Target, a flagellar basal body-associated FliL family protein from Gammaproteobacteria: YVQVRIDIMVMSQQDLSVVEHHQPLIRDAVIELLSKQTEDTLKSLSGREDLRKTLVTTLNETLLPETGKTIIADLLFTKYLYQ

Starting binder, a nanobody: QVQLVESGGGSVQAGGSLRLSCAASGNTSGIEVMGWFRQAPGKEREGVAALIIERGSAYYADSVKGRFTVSLDNAKNTVYLQMNSLKPEDTALYYCAALRPSRDGGLVVLSKFNYWGQGTQVTVSA

Structure prediction before any mutation:
């Protein structure tokens, strides 16, 4: 059981609007990726960092057909509690 | 409430360097990102560099990679932007910005930079 909250960082108003428009697509991609993670990955600091990098890559790939470019600069785990 | 004050702007010839400073004061708890944006006349404000404080890692726009470096002095609550190999295209009003994440929302939240300085002018002549 893990409680996760992800804040998406973008660096322009145009990119912010794109992310807002595609939130359901982004949310579904996040849920799918998280469902594939092992307990060991979720509990470790290195696994958390790998997950963050994979999320950024995956979300940018998911948005690429819609946007033609990489728009997500980074993301922050603003809640990450493992129980 | 966070206050951000930029300094270090000025005029320089192409190929030159400048170092911008942004001093943060007030309640800085919960600030997770500090960064730099710029706005040239007739253009939208764009992100230049950002420092993710907890990780110590940095983001750079493609147009400045290898030329600009963002850093933080925790003791002074000051973020710096070292700008090298400056080009006329770097001419802009440069803003310091800070991001304190919202506490609301579900699994995925969109973070916005919510604190801004007044800006410092950088002018690069050919």
């Amino acid at each position: 059981y893990v409680q996760v909250r992800i804040d998406i960082m973008v660096m322009s108003q145009q990119d912010l609007s794109v992310v807002e428009h595609h939130q359901p697509l982004i949310r579904d991609a996040v849920i799918e990726l998280l469902s594939k993670q092992t307990e060991d990955t979720l509990k470790s600091l290195s696994g958390r960092e790998d997950l963050r990098k994979t999320l950024v890559t995956t979300l940018n790939e998911t948005l690429l057909p819609e946007t033609g470019k990489t728009i997500i600069a980074d993301l922050l785990f603003t809640k990450y509690l493992y129980q | 409430q966070v206050q951000l004050v930029e300094s270090g702007g000025g005029s320089v010839q192409a190929g030159g360097s400048l170092r911008l400073s942004c001093a943060a004061s007030g309640n800085t708890s919960g600030i997770e990102v500090m960064g730099w944006f710029r706005q040239a006349p007739g253009k939208e404000r764009e992100g230049v560099a950002a420092l993710i404080i907890e990780r110590g890692s940095a983001y750079y726009a493609d147009s400045v990679k290898g030329r600009f470096t963002v850093s933080l002095d925790n003791a002074k609550n000051t973020v710096y932007l070292q700008m090298n190999s400056l080009k006329p295209e770097d001419t802009a009003l440069y803003y310091c910005a800070a991001l304190r994440p919202s506490r609301d929302g579900g699994l995925v939240v969109l973070s916005k930079f919510n604190y801004w300085g007044q800006g410092t002018q950088v002018t690069v002549s050919a």

The site spans target strands (V4 to M9, A73 to T78), a loop (V10 to S12) and helical residues including L16, E20, V30 and R52. The nanobody meets it with all three CDRs and some framework. Numbering is sequential along each chain, not an antibody scheme.

None of these binders has been made or assayed; all structures and outcomes are computed. Every swap is in the binder, and each variant is compared with the baseline, the best design so far.

## Variant 1

Problem: What do V108L and L110D do together in CDR3?

Solution: They are expected to reduce affinity sharply. Originally, V108 rests against target I8 and V30, and L110 against I8, L16, V19 and E20. The variant cannot be placed reliably. Aspartate probably suits this greasy patch and its acidic neighbor poorly, though V108L may contribute.

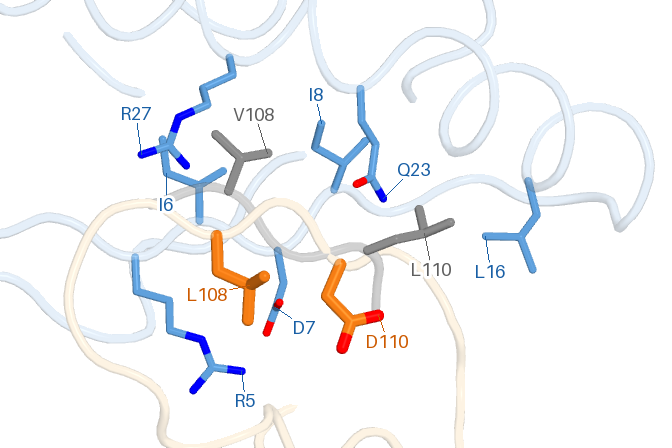
L110D and V108L near target I8, L16 and Q23, with old side chains gray, new ones orange and target residues blue. Throughout, dashed lines are the polar contacts of just the one model drawn; the text follows the consensus of the predictions, so the two can differ.

## Variant 2

Problem: How does E32W in CDR1 fare with R55D in CDR2?

Solution: Predicted affinity is far lower, with no dependable model of the complex. In the baseline, E32 only grazes the target, while R55 forms a salt bridge with target D74. Reversing that charge could create repulsion, but the bulky tryptophan may also interfere.

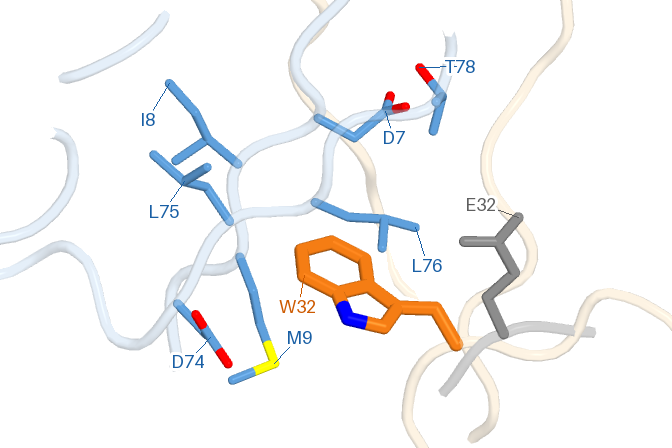
E32W near target M9, L76 and T78.

## Variant 3

Problem: What follows from S111R in CDR3?

Solution: The variant is predicted to bind much worse. S111 hydrogen-bonds to target D7 and pairs its backbone with I8. Arginine might seem a natural partner for aspartate, yet no credible binding arrangement emerges, perhaps because it is too long to fit.

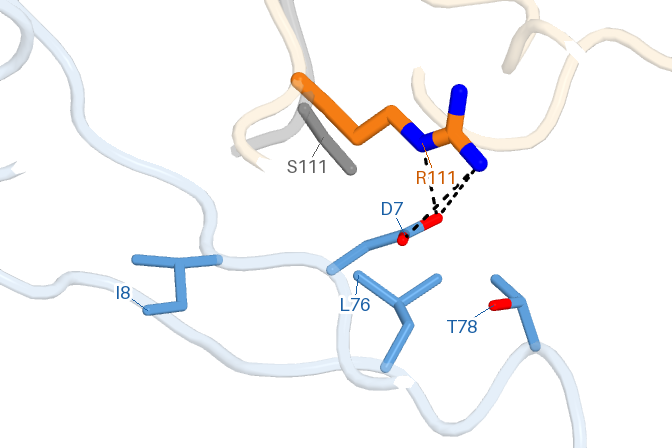
S111R beside target D7 and I8.

## Variant 4

Problem: What is the effect of Y59W in CDR2?

Solution: It is expected to enhance affinity, and joins the baseline. Both rings lie against target M11 and A73, so the broader tryptophan probably covers this nonpolar spot more fully. The gain comes despite binder S102 and D104 losing backbone hydrogen bonds to target R5.

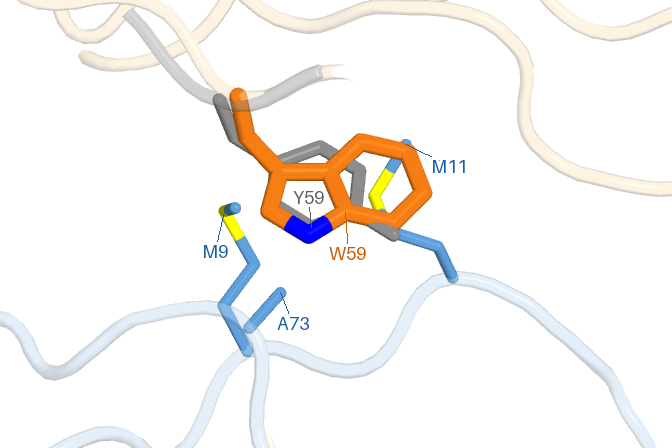
Y59W with target M9, M11 and A73.

## Variant 5

Problem: What happens when V33W in CDR1 accompanies R55N in CDR2?

Solution: Predicted affinity falls steeply, and the binder's placement becomes uncertain. Tryptophan may crowd the space where V33 meets target M9 and L76, while neutral asparagine cannot keep R55's salt bridge to target D74. Either could be responsible.

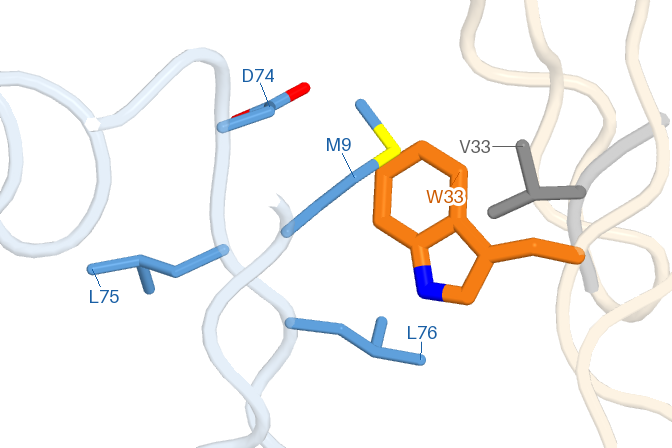
V33W near target M9, D74 and L76.

## Variant 6

Problem: How does S111V in CDR3 compare with the baseline?

Solution: It is predicted to bind worse. Valine still touches target D7 and keeps the backbone pairing with I8, but lacks serine's hydroxyl. The lost hydrogen bond to D7 is a likely cause.

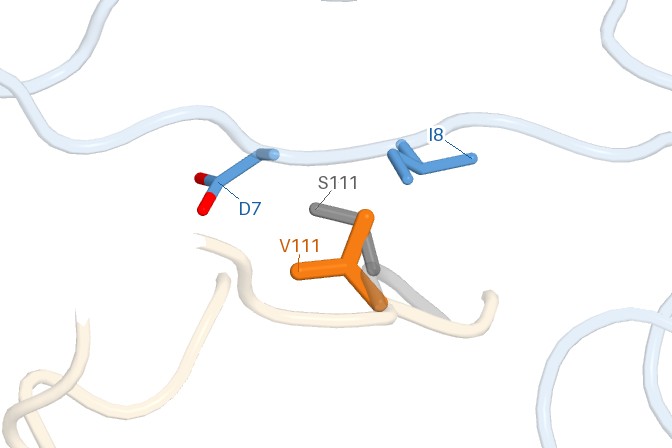
S111V next to target D7 and I8.

## Variant 7

Problem: What comes of V33Y in CDR1 with I52R in CDR2?

Solution: The pair is expected to reduce affinity greatly. Y33 keeps valine's contacts and adds a hydrogen bond to target D74. However, the new arginine loses isoleucine's contact with D74 and sits near the target's own R52, a like charge. Binder R55 also trades its D74 salt bridge for one with target E49. Repulsion and crowding may both contribute.

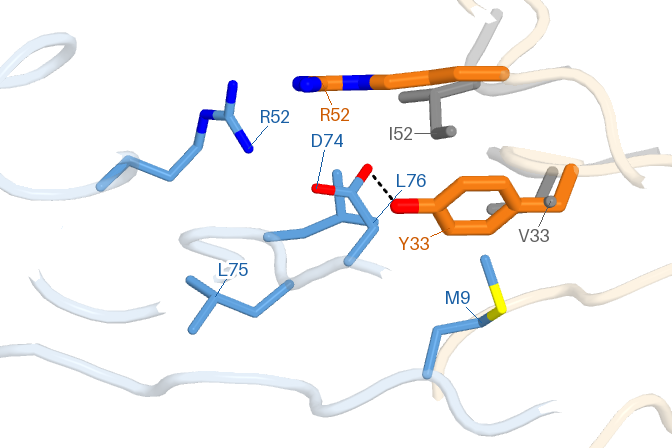
V33Y and I52R among target M9, R52, D74 and L76.

## Variant 8

Problem: What does A50P do in CDR2?

Solution: Predicted affinity is much lower. Proline keeps alanine's contact with target M11 and adds M9, while binder F113 loses M11. These shifts hardly explain so large a drop; proline may strain the nanobody's backbone.

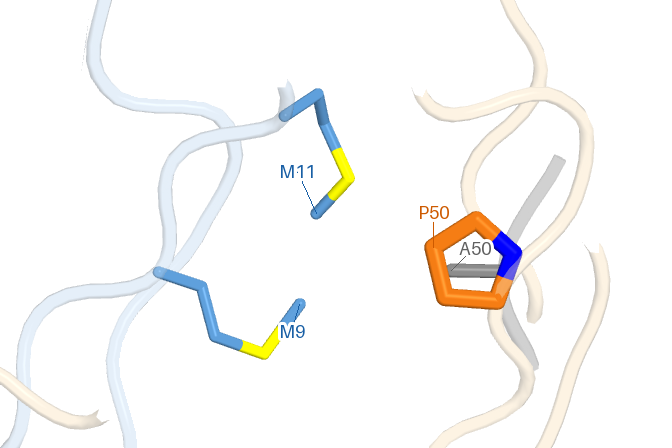
A50P beside target M9 and M11.

## Variant 9

Problem: How does the design respond to G105A in CDR3?

Solution: Predicted affinity is about the same, so the baseline stands. Glycine only brushes target R5 and alanine makes no lasting contact, suggesting that the added methyl has little to do.

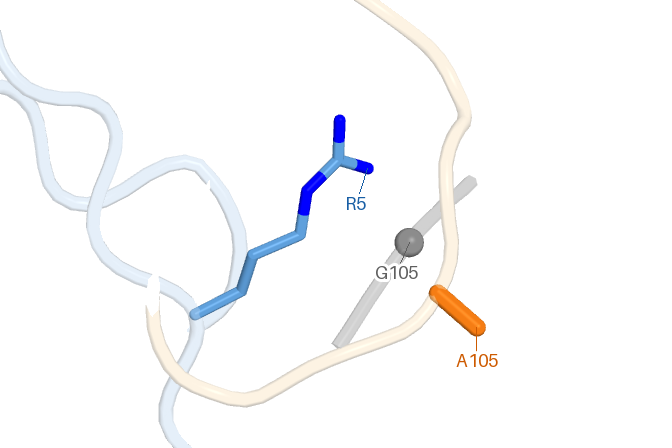
G105A near target R5.

## Variant 10

Problem: What results from combining L110F and F113W in CDR3?

Solution: The variant is predicted to bind better and becomes the baseline. F110 retains target I8, V19 and E20, gives up L16, and reaches Q23 and I26. W113 keeps M11, adds M9 and hydrogen-bonds to the backbone of V10, which phenylalanine's ring cannot do. Larger aromatics seem to fill these sites well, though their separate shares are unknown.

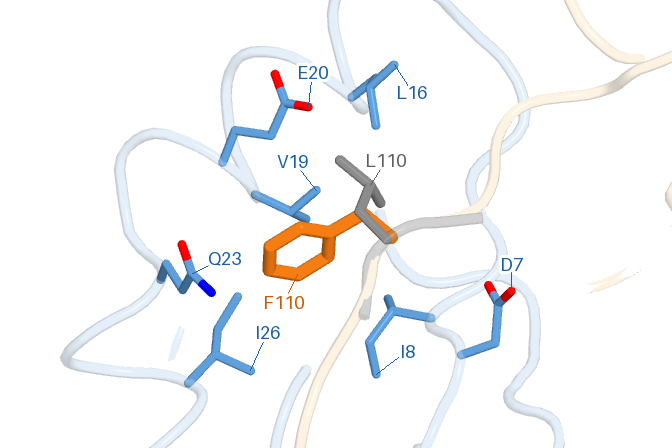
L110F among target I8, V19, E20, Q23 and I26.

## Variant 11

Problem: How does K112Y in CDR3 fare?

Solution: Predicted affinity is higher, and the swap is kept. K112 starts out with a salt bridge to target E20, but in this baseline scarcely reaches it. Tyrosine nestles against target V10, S12, Q13 and L16 and hydrogen-bonds to the Q13 backbone. That fit apparently outweighs a marginal charge pair.

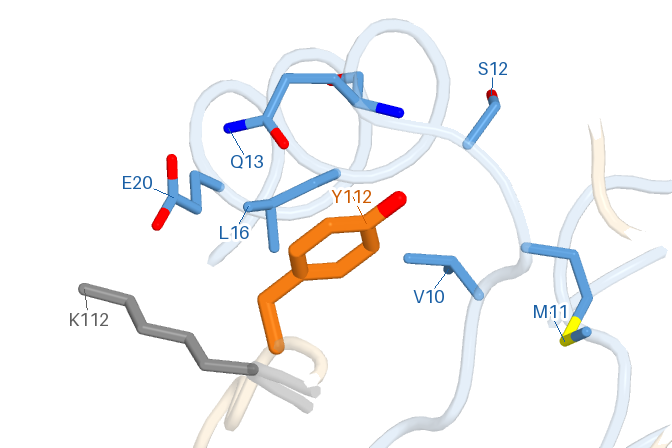
Y112, introduced by K112Y, near target V10, S12, Q13 and L16.

## Variant 12

Problem: What is the consequence of L107K in CDR3?

Solution: It is expected to reduce affinity. The backbone pairing with target I6 survives, but leucine's contacts with V4, V30 and I31 disappear. A charged side chain is probably a poor match for this hydrophobic cluster.

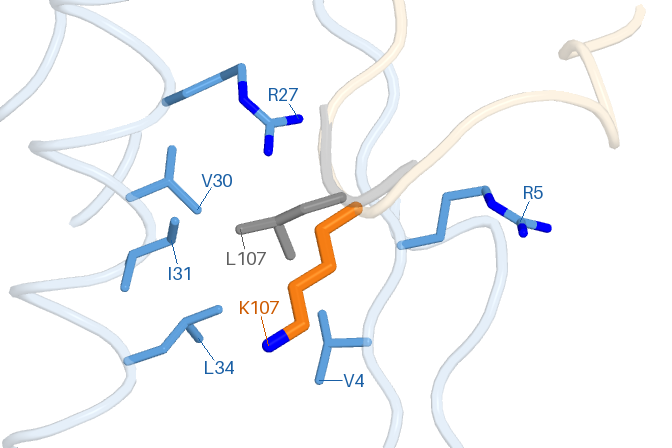
L107K near target V4, V30 and I31.

## Variant 13

Problem: How do P101K and S102E act together in CDR3?

Solution: The variant is predicted to bind far worse. Lysine touches target T78 as proline does, and glutamate loses only serine's faint contacts with R5 and D7. The contacts leave the large drop unexplained, though proline may help shape the loop.

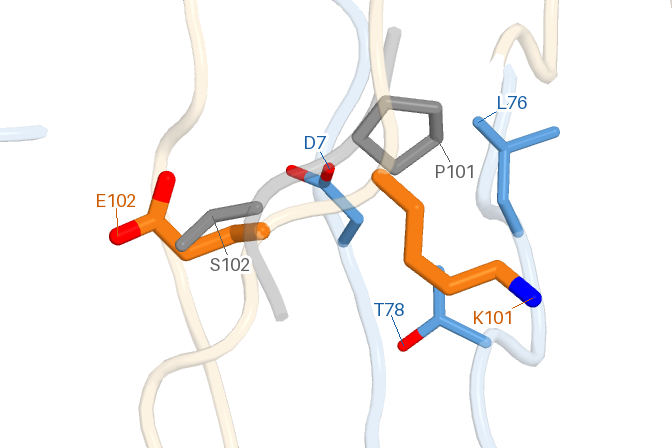
P101K and S102E near target D7, L76 and T78.

## Variant 14

Problem: What happens with G105Q and V109K in CDR3?

Solution: Predicted affinity is essentially unchanged, and neither swap is kept. Q105 leans on target R5, which glycine hardly reaches. K109 loses valine's packing against R5 and D7 but retains the backbone bonds to I6 and I8. Those bonds may matter more than the side chain, or the swaps may offset each other.

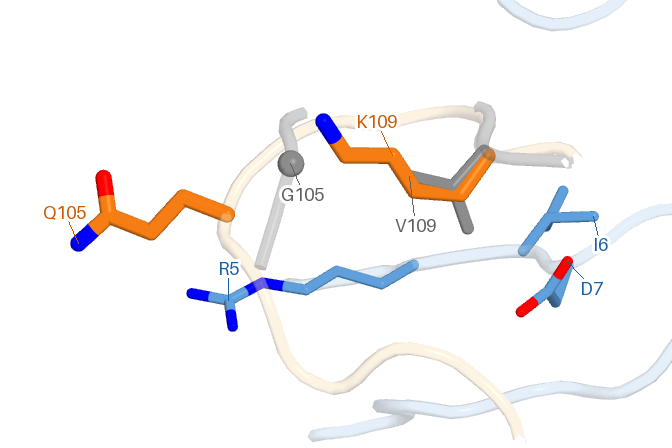
V109K and G105Q along target R5, I6 and D7.

## Variant 15

Problem: What does G106N do in CDR3?

Solution: The variant is predicted to bind about as well as the baseline, which stays. Both residues merely skim target R5, so this position probably contributes little directly.

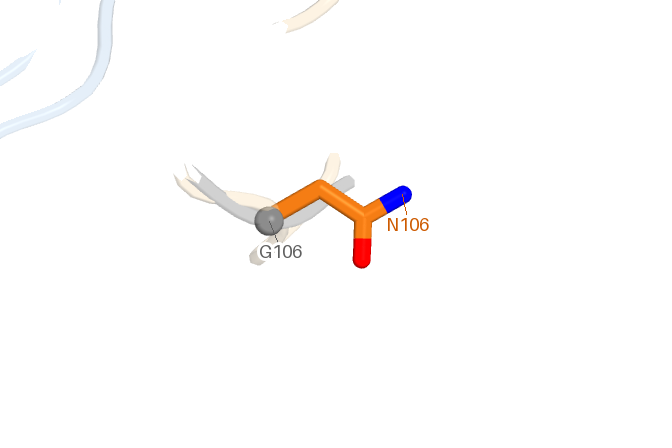
G106N, with no target residue close enough to be drawn.

## Variant 16

Problem: What follows from pairing D104Y with S111T in CDR3?

Solution: The pair is expected to enhance affinity, and both swaps are kept. T111 preserves serine's hydrogen bonds to target D7, Y104 stays as peripheral to R5 as aspartate, and binder P101 gains contact with D7. Threonine offers a hydroxyl that valine lacks, without arginine's length, but the contacts do not reveal which swap drives the gain.

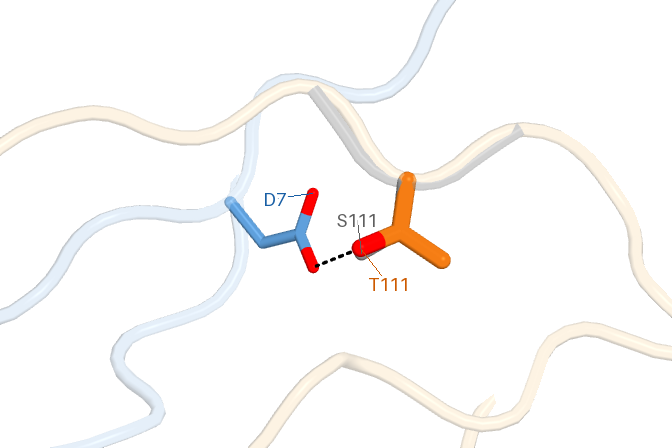
S111T beside target D7.

## What this target wants

The best design carries Y59W, D104Y, L110F, S111T, K112Y and F113W. It is predicted to bind far better than the start, with a confidently modelled interface.

Final binder: QVQLVESGGGSVQAGGSLRLSCAASGNTSGIEVMGWFRQAPGKEREGVAALIIERGSAWYADSVKGRFTVSLDNAKNTVYLQMNSLKPEDTALYYCAALRPSRYGGLVVFTYWNYWGQGTQVTVSA

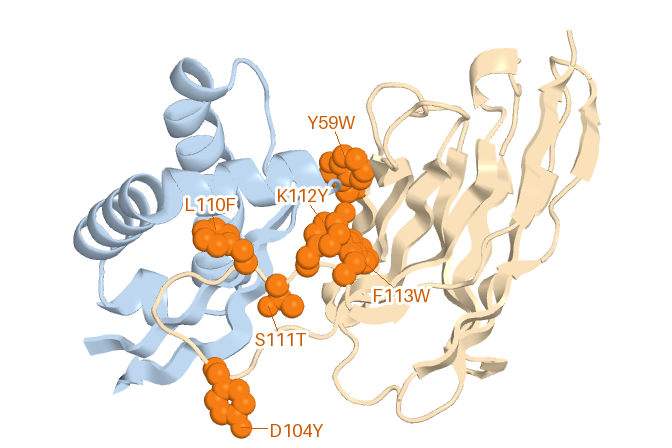
The final complex, with the target pale blue, the binder pale orange and side chains that differ from the start as orange spheres.

The predictions favor a CDR3 that lies along the target's strand, with binder 107 and 109 pairing their backbones with target I6 and I8. Binder 107 suits a hydrophobic side chain facing target V4, V30 and I31, and 111 a small hydroxyl-bearing one facing D7.

Large aromatics are favored at binder 59, over target M11 and A73, and at 112, beside target V10 to L16. They are also favored as a pair at 110 and 113, reaching the target's helical face and its M9 and M11. Binder 105 and 106 appear tolerant.

Avoid lysine at 107, arginine or valine at 111, and proline at 50. Evidence from paired swaps is less certain, but argues against aspartate at 110 and for keeping binder V33 and I52 against target L76, R55 paired with target D74, and P101 with S102 in the loop.